# Side-chain changes in a minibinder against a Dreissena polymorpha B box protein

The target was a B box-type domain-containing protein from the zebra mussel, Dreissena polymorpha; the sequence used may represent only one domain.

Target sequence: MGSAAVMVDMKDMDVCEEHGKAIQFYCEDHTKLCCSTCTFTHRKCDNVDEIKSISFKNEPEFQAIKHALIKMESEAASMIADCEKSRGELNESIANISDEGDKIKDSIVELFEEAQQKMFTEINQFKAEVSMQLDKKLTAVTKIKEQKNQILPMYSAILQHGTPEQKYIFCKKT

The site was a largely helical surface combining hydrophobic side chains with polar and charged ones. The binder was a 67-residue miniprotein with two helices.

Starting design: SAYTDAVLDEIRDLFDELVNVVRDRLNDIRILIDENASQDEIQKATRKLKREMREVIRRIGEAIAKL

Predicted complex (target, then binder):
Amino acid sequence: MGSAAVMVDMKDMDVCEEHGKAIQFYCEDHTKLCCSTCTFTHRKCDNVDEIKSISFKNEPEFQAIKHALIKMESEAASMIADCEKSRGELNESIANISDEGDKIKDSIVELFEEAQQKMFTEINQFKAEVSMQLDKKLTAVTKIKEQKNQILPMYSAILQHGTPEQKYIFCKKT
Amino acid sequence: SAYTDAVLDEIRDLFDELVNVVRDRLNDIRILIDENASQDEIQKATRKLKREMREVIRRIGEAIAKL
Repeated sequence: MGSAAVMVDMKDMDVCEEHGKAIQFYCEDHTKLCCSTCTFTHRKCDNVDEIKSISFKNEPEFQAIKHALIKMESEAASMIADCEKSRGELNESIANISDEGDKIKDSIVELFEEAQQKMFTEINQFKAEVSMQLDKKLTAVTKIKEQKNQILPMYSAILQHGTPEQKYIFCKKT
Repeated sequence: SAYTDAVLDEIRDLFDELVNVVRDRLNDIRILIDENASQDEIQKATRKLKREMREVIRRIGEAIAKL
């Protein structure tokens, strides 16, 4: 064991806010760090594991979050480009209209431009809301990763160097 | 003319429908992201958005052709 463990001040990050107990479990079904009391609330969830038994896979989650944001930004840009192409096709379709048709053309162009602006507003609002949502999830995953990296050495040190009483107390408190 | 006004109203309604499709389908995608849905589910919702937009745009073209 390469633990030259520095006792890290976790500033209550390893304590459940609802129950004040040590966090020992992770529920993937609700994306929630859980204490032993929380496991009763989550007893019907299929994917609750002890943190020490969870293989750390946050790197794929970081990549998935990053790729989702890039994909959403690319898809938003593509939708804007499709709207511009449609504008060009509409303008070509009505270019040969008479003088009365010029008034009709102006009316149709005005309706299109109003709808286009509303769609751009919706797309930009979507980008902003999803960006905030993904930032919150990335922060939470990063926090879980940091807590796991801090908790595992502490657990390992107790198993390696703890007396039977220390091991018993740790298991009971967690 | 009354016919031209009726067709312009139809076109207006179709543009409104286009905006509604975008809003509603983006909301569906937002919910899927919030629920940690798979990338496949998000991609399907995105393709649905694009498909529905194309259909409304096609109907707008048909309505313009009535003029």

Initially, the binder's first helix ran along the target from Ile104 to Lys137. Each candidate was built from, and compared with, the best design so far, termed the reference. Nothing was tested experimentally: all structures and effects on binding were computed.

## M53V

M53V, in the binder's second helix, was predicted to leave binding about the same. Met53 had only grazed target Met79 and Met119, whereas the shorter Val53 packed against Met79. Binder Gln39 also gained a contact with target Ala64, but these additions brought no clear advantage, and the reference stood.

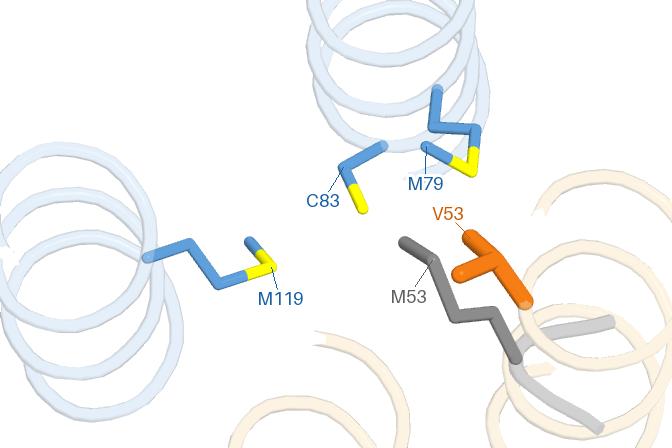
M53V near target Met79, Cys83 and Met119, with the old side chain gray, the new one orange and target residues blue. Dashes in these pictures mark polar contacts in a single prediction; the text goes by what most predictions agree on, which may be fewer bonds.

## D34A

The predicted effect of D34A was neutral. Late in the first helix, Asp34 had formed a backbone hydrogen bond with target Lys137, and Ala34 formed one with Gln133 instead. The carboxylate therefore seemed dispensable, though the mutation was not kept.

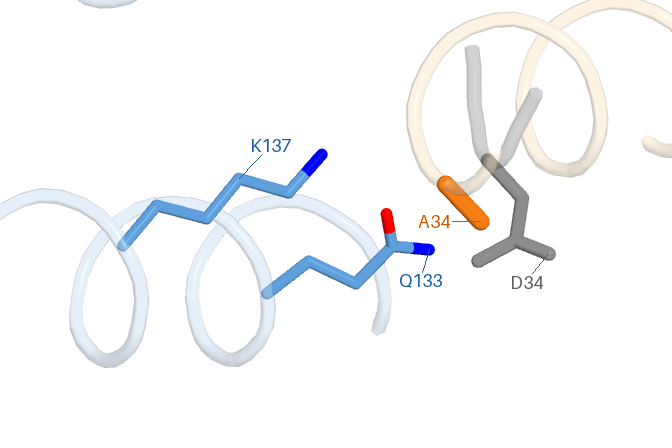
D34A with target Gln133 and Lys137.

## V19D

V19D was predicted to impair binding. Val19, midway along the first helix, had packed against target Ala115 and Lys118, and the candidate could not be placed reliably. Burying a carboxylate at a nonpolar contact probably cost more than any attraction to the lysine could repay.

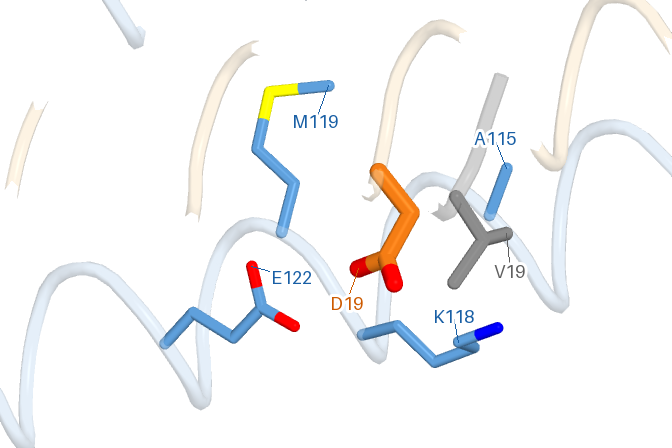
V19D with target Ala115, Lys118, Met119 and Glu122.

## L8Q and R23F

Together, L8Q and R23F had a negative predicted effect. In the first helix, Leu8 had rested on target Ile108 and Arg23 on Glu122; afterwards the binding mode was uncertain. A polar amide beside isoleucine and an aromatic ring beside glutamate were both plausible mismatches.

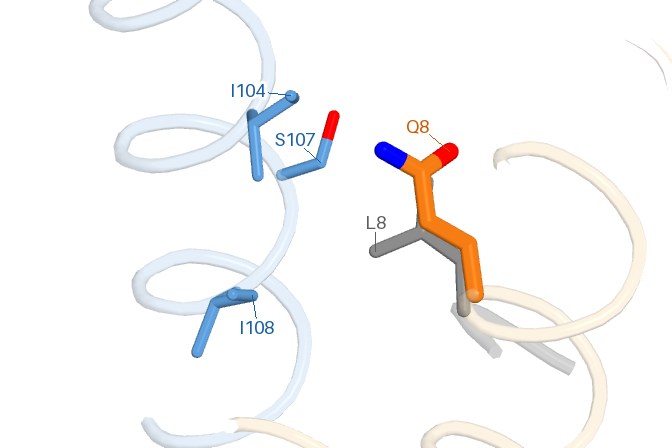
L8Q with target Ile104, Ser107 and Ile108.

## L26Y and R30H

L26Y with R30H was predicted to impair binding severely. Leu26 had nestled among target Glu122, Ile123 and Phe126, while Arg30, one turn on, touched Phe126 and formed a salt bridge with Glu129. No dependable complex emerged. Tyrosine may have crowded the leucine's space, and the mostly neutral histidine was unlikely to sustain the salt bridge.

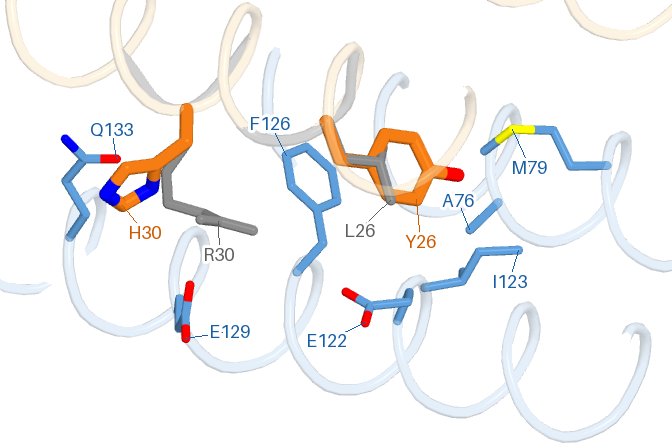
L26Y and R30H laid onto the earlier design's pose, with target residues including Met79, Glu122, Ile123, Phe126 and Glu129.

## L8Q, L49F and K50M

The combination of L8Q, L49F and K50M was predicted to impair binding. Leu49 and Lys50, in the second helix, had made no persistent target contact, and this candidate's placement was uncertain. Its shared mutation with the earlier L8Q candidate cast suspicion on losing leucine beside target Ile108, although L8Q was never tried alone.

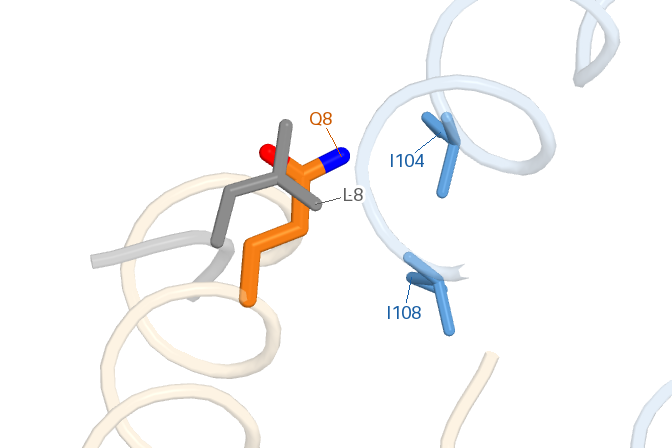
L8Q with target Ile104 and Ile108.

## R30N

R30N left predicted binding essentially unchanged. Asn30 kept the contact with target Phe126 and exchanged the Glu129 salt bridge for hydrogen bonds to Gln133. Binder Asp34 also gained a backbone hydrogen bond to Gln133, while Leu8 lost contact with target Ile108. The salt bridge thus appeared replaceable, but Arg30 stayed in the reference.

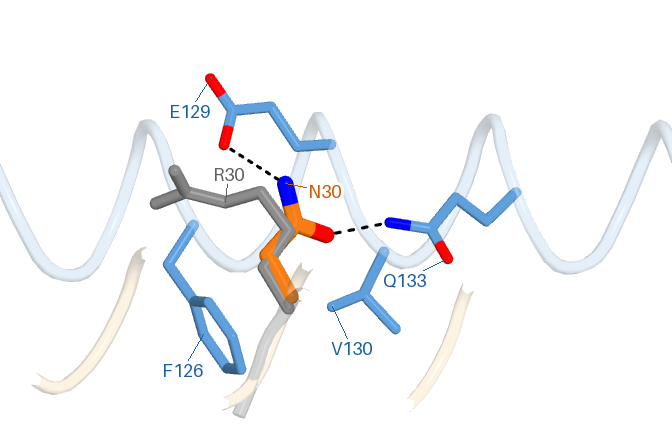
R30N with target Phe126, Glu129, Val130 and Gln133.

## L49F and I57F

L49F and I57F together were predicted to improve binding. Neither second-helix position had consistently touched the target; now Phe49 packed against target Met79, and Phe57 against Ser86 and Phe112. Binder Val22 also reached target Glu122, Leu26 reached Met79, and Lys50 hydrogen-bonded to Ser78. The larger rings probably bridged gaps between the second helix and the target, although their separate contributions were unresolved. This candidate became the reference.

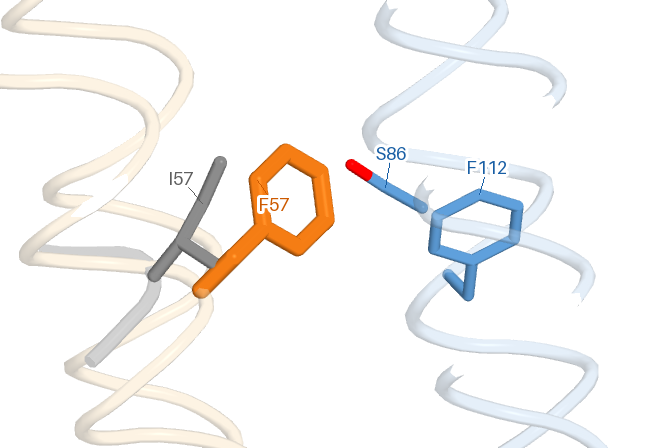
I57F with target Ser86 and Phe112.

## Q43R

No appreciable change in binding was predicted for Q43R. Gln43, early in the second helix, had only brushed target Lys71, and arginine placed a second positive charge nearby. Solvent may have screened the repulsion at this peripheral position. The mutation was not adopted.

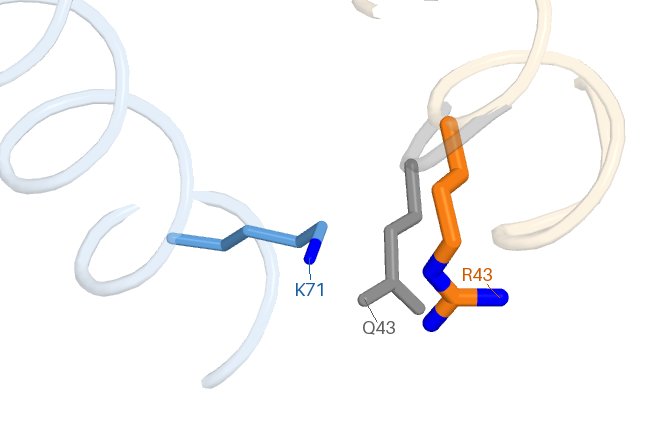
Q43R with target Lys71.

## L18M, L26Q and I64M

For L18M, L26Q and I64M combined, the predicted effect was strongly negative. Leu18 had contacted target Met119, and Leu26 had contacted Met79, Glu122, Ile123 and Phe126. Ile64, late in the second helix, had lain against target Leu90, Ser93, Ile97 and Ile108. The candidate had no well-defined bound arrangement. Polar glutamine in the largely hydrophobic surroundings of position 26 was a likely liability, but either methionine could have contributed.

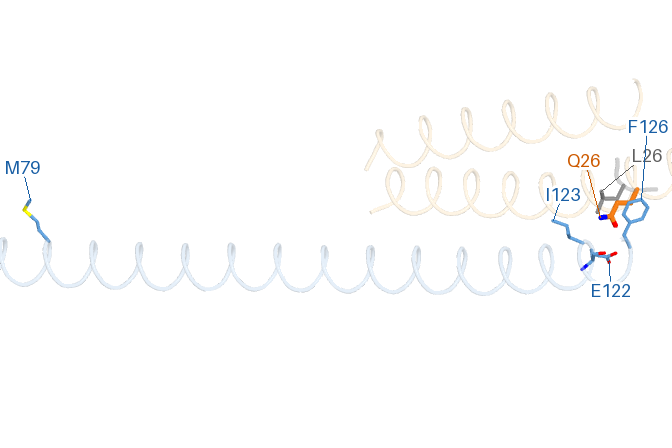
L26Q with target Met79, Glu122, Ile123 and Phe126.

## L8M, V19A and F57Y

A large impairment of binding was predicted for L8M, V19A and F57Y together. The original side chains had covered target Ile108, Ala115 and Lys118, and Ser86 and Phe112, respectively; their replacements could not be located with confidence. Added flexibility at position 8, lost bulk at 19 or a buried hydroxyl at 57 could each have disturbed the fit.

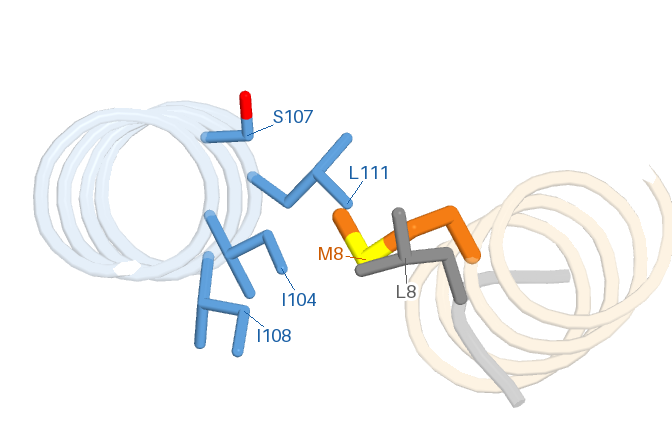
L8M with target Ile104, Ser107, Ile108 and Leu111.

## F15L, R23Y and I42V

The F15L, R23Y and I42V candidate had a strongly negative predicted effect. Phe15, in the first helix, had spanned target Leu111, Phe112 and Ala115. Arg23 formed a salt bridge with Glu122 in the reference, while Ile42, in the second helix, scarcely reached Met72. No trustworthy placement remained. Shrinking the residue at position 15 and removing the charge at 23 seemed likelier causes than trimming the marginal isoleucine.

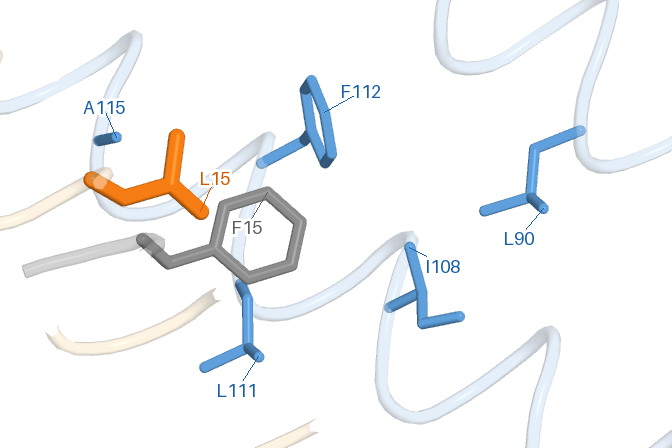
F15L with target Leu90, Ile108, Leu111, Phe112 and Ala115.

## Q43K

Q43K was predicted to make little difference to binding. Unlike glutamine, Lys43 packed against target Lys71, but it also brought like charges together. As with arginine, the position appeared tolerant, and the reference was unchanged.

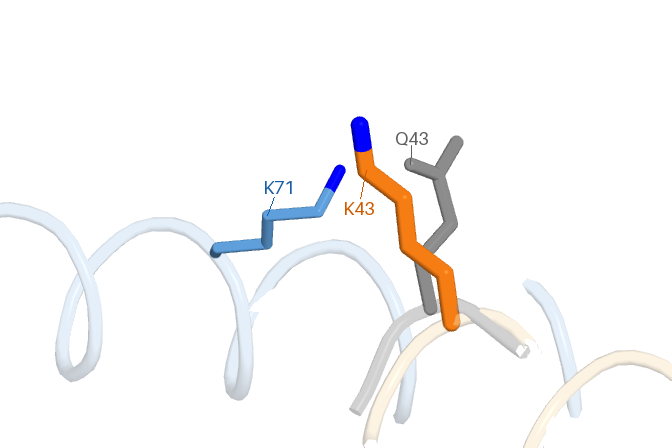
Q43K with target Lys71.

## R23K, Q39K and F57I

R23K, Q39K and F57I were jointly predicted to impair binding. Lys23 still touched target Glu122 but lacked the salt bridge, and binder Val22 lost its contact with that glutamate. Position 39 merely traded a glancing contact with target Lys71 for one with His67. Ile57 lost Phe112 and only skimmed Ser86. The result was consistent with a role for the ring at 57, for arginine at 23, or for both.

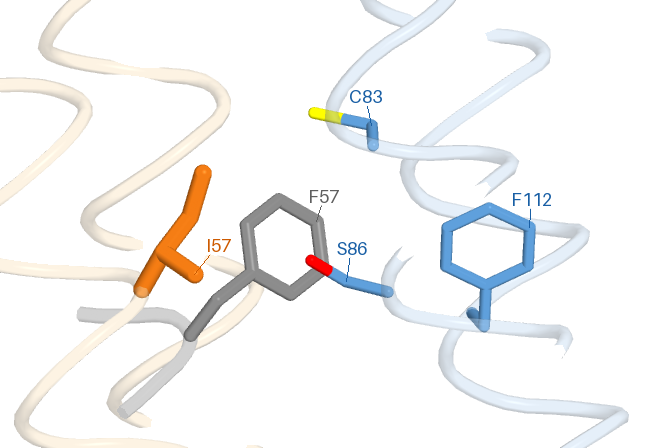
F57I with target Cys83, Ser86 and Phe112.

## F15Y, L26F and I64L

The predicted effect of F15Y, L26F and I64L was strongly negative. Tyr15 kept the same target partners, Phe26 exchanged Met79 for Met72, and Leu64 retained only Ile108. The binder shifted: Leu67 gained target Ile108, but Ile11, Ile33 and Phe49 lost their contacts with Ile108, Met72 and Met79, respectively. Because all three replacements were largely hydrophobic, shape probably mattered as well as polarity.

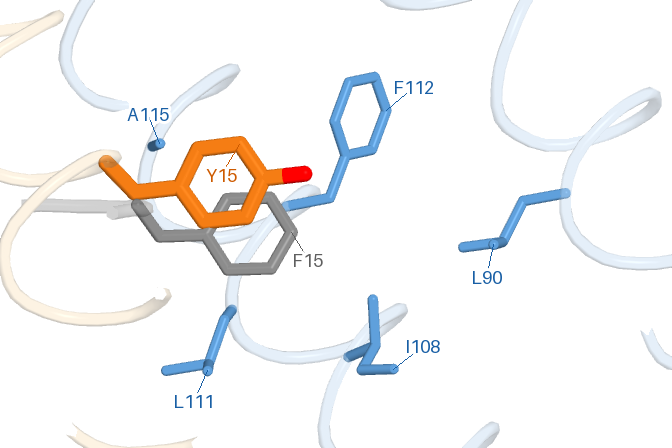
F15Y with target Leu90, Ile108, Leu111, Phe112 and Ala115.

## L18R

L18R was predicted to improve binding. Arg18 packed against target Met119 as leucine had, and binder Phe57 gained a contact with target Glu89. Arginine's aliphatic stem can preserve nonpolar packing while its charged tip stays solvated, but no new salt bridge or hydrogen bond appeared, so the contacts did not fully explain the gain. The mutation joined Phe49 and Phe57 in the reference.

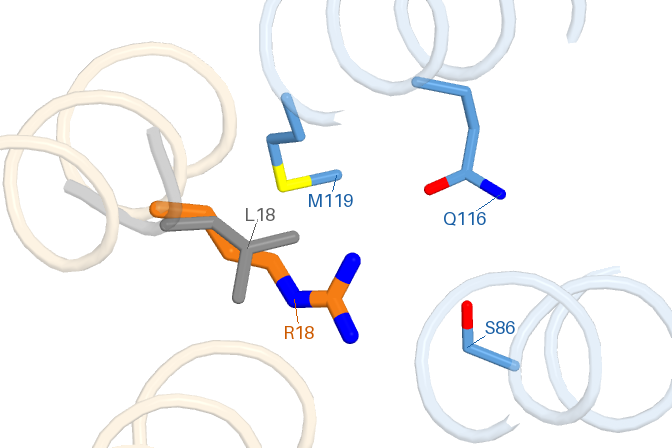
L18R with target Ser86, Gln116 and Met119.

## T4I, D40E and K50F

The predicted effect of T4I, D40E and K50F was positive. Near the binder's N terminus, Ile4 kept threonine's contact with target Ile104 while offering a wholly nonpolar side chain. Position 40 made no lasting target contact before or after. Phe50 gave up lysine's hydrogen bond to target Ser78 and packed against Ser78, Met79 and Asp82. That broader coverage was a plausible source of the gain, though no mutation was isolated. All three were retained.

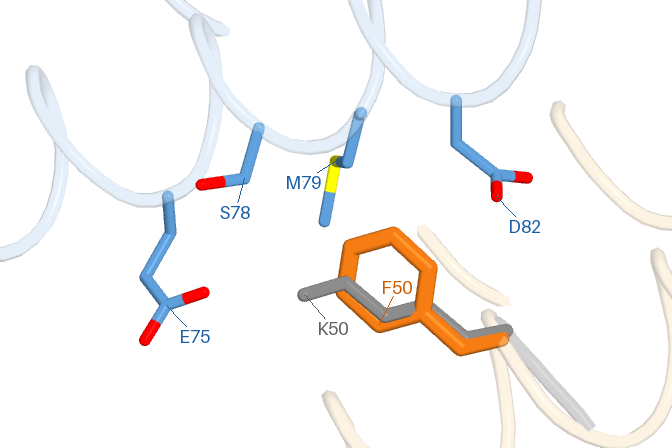
K50F with target Glu75, Ser78, Met79 and Asp82.

## The resulting design

The best design overall carried T4I, L18R, D40E, L49F, K50F and I57F. It was predicted to improve binding greatly over the start, and its interface was modelled with confidence.

Final design: SAYIDAVLDEIRDLFDERVNVVRDRLNDIRILIDENASQEEIQKATRKFFREMREVFRRIGEAIAKL

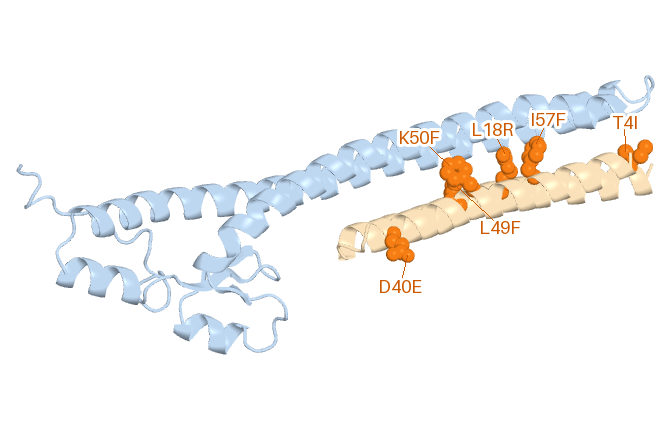
The final complex, with the target pale blue, the binder pale orange and side chains that differ from the start as orange spheres.

## What the target wants from a binder

The predictions favored a continuous nonpolar stripe along the first helix. Binder Ile4, Leu8 and Ile11 covered target Ile104 and Ile108; Phe15 covered Leu111, Phe112 and Ala115; Val19 and Val22 met Met119; and Leu26, Ile29 and Ile33 continued across Ile123, Phe126 and Val130. On the second helix, phenylalanine was favored at 49 and 50, against target Met79, and at 57, against Ser86, Leu90 and Phe112. Binder Ile64 extended the packing to target Ile94, Ile97 and Ile108.

Flanking positions accommodated long charged side chains: binder Arg18 lay on target Met119, Arg23 paired with Glu122, and Arg30 with Glu129. The substitutions tried alone at binder positions 30, 34, 43 and 53 had little predicted effect.

The clearest thing to avoid was an acidic residue at binder position 19. Every candidate that replaced Leu8, Phe15, Arg23, Leu26 or Ile64 was also predicted to impair binding, although these changes always came in combination. Overall, the predictions favored preserving the size and shape of the existing hydrophobic contacts while adding aromatic bulk where the second helix fell short of the target.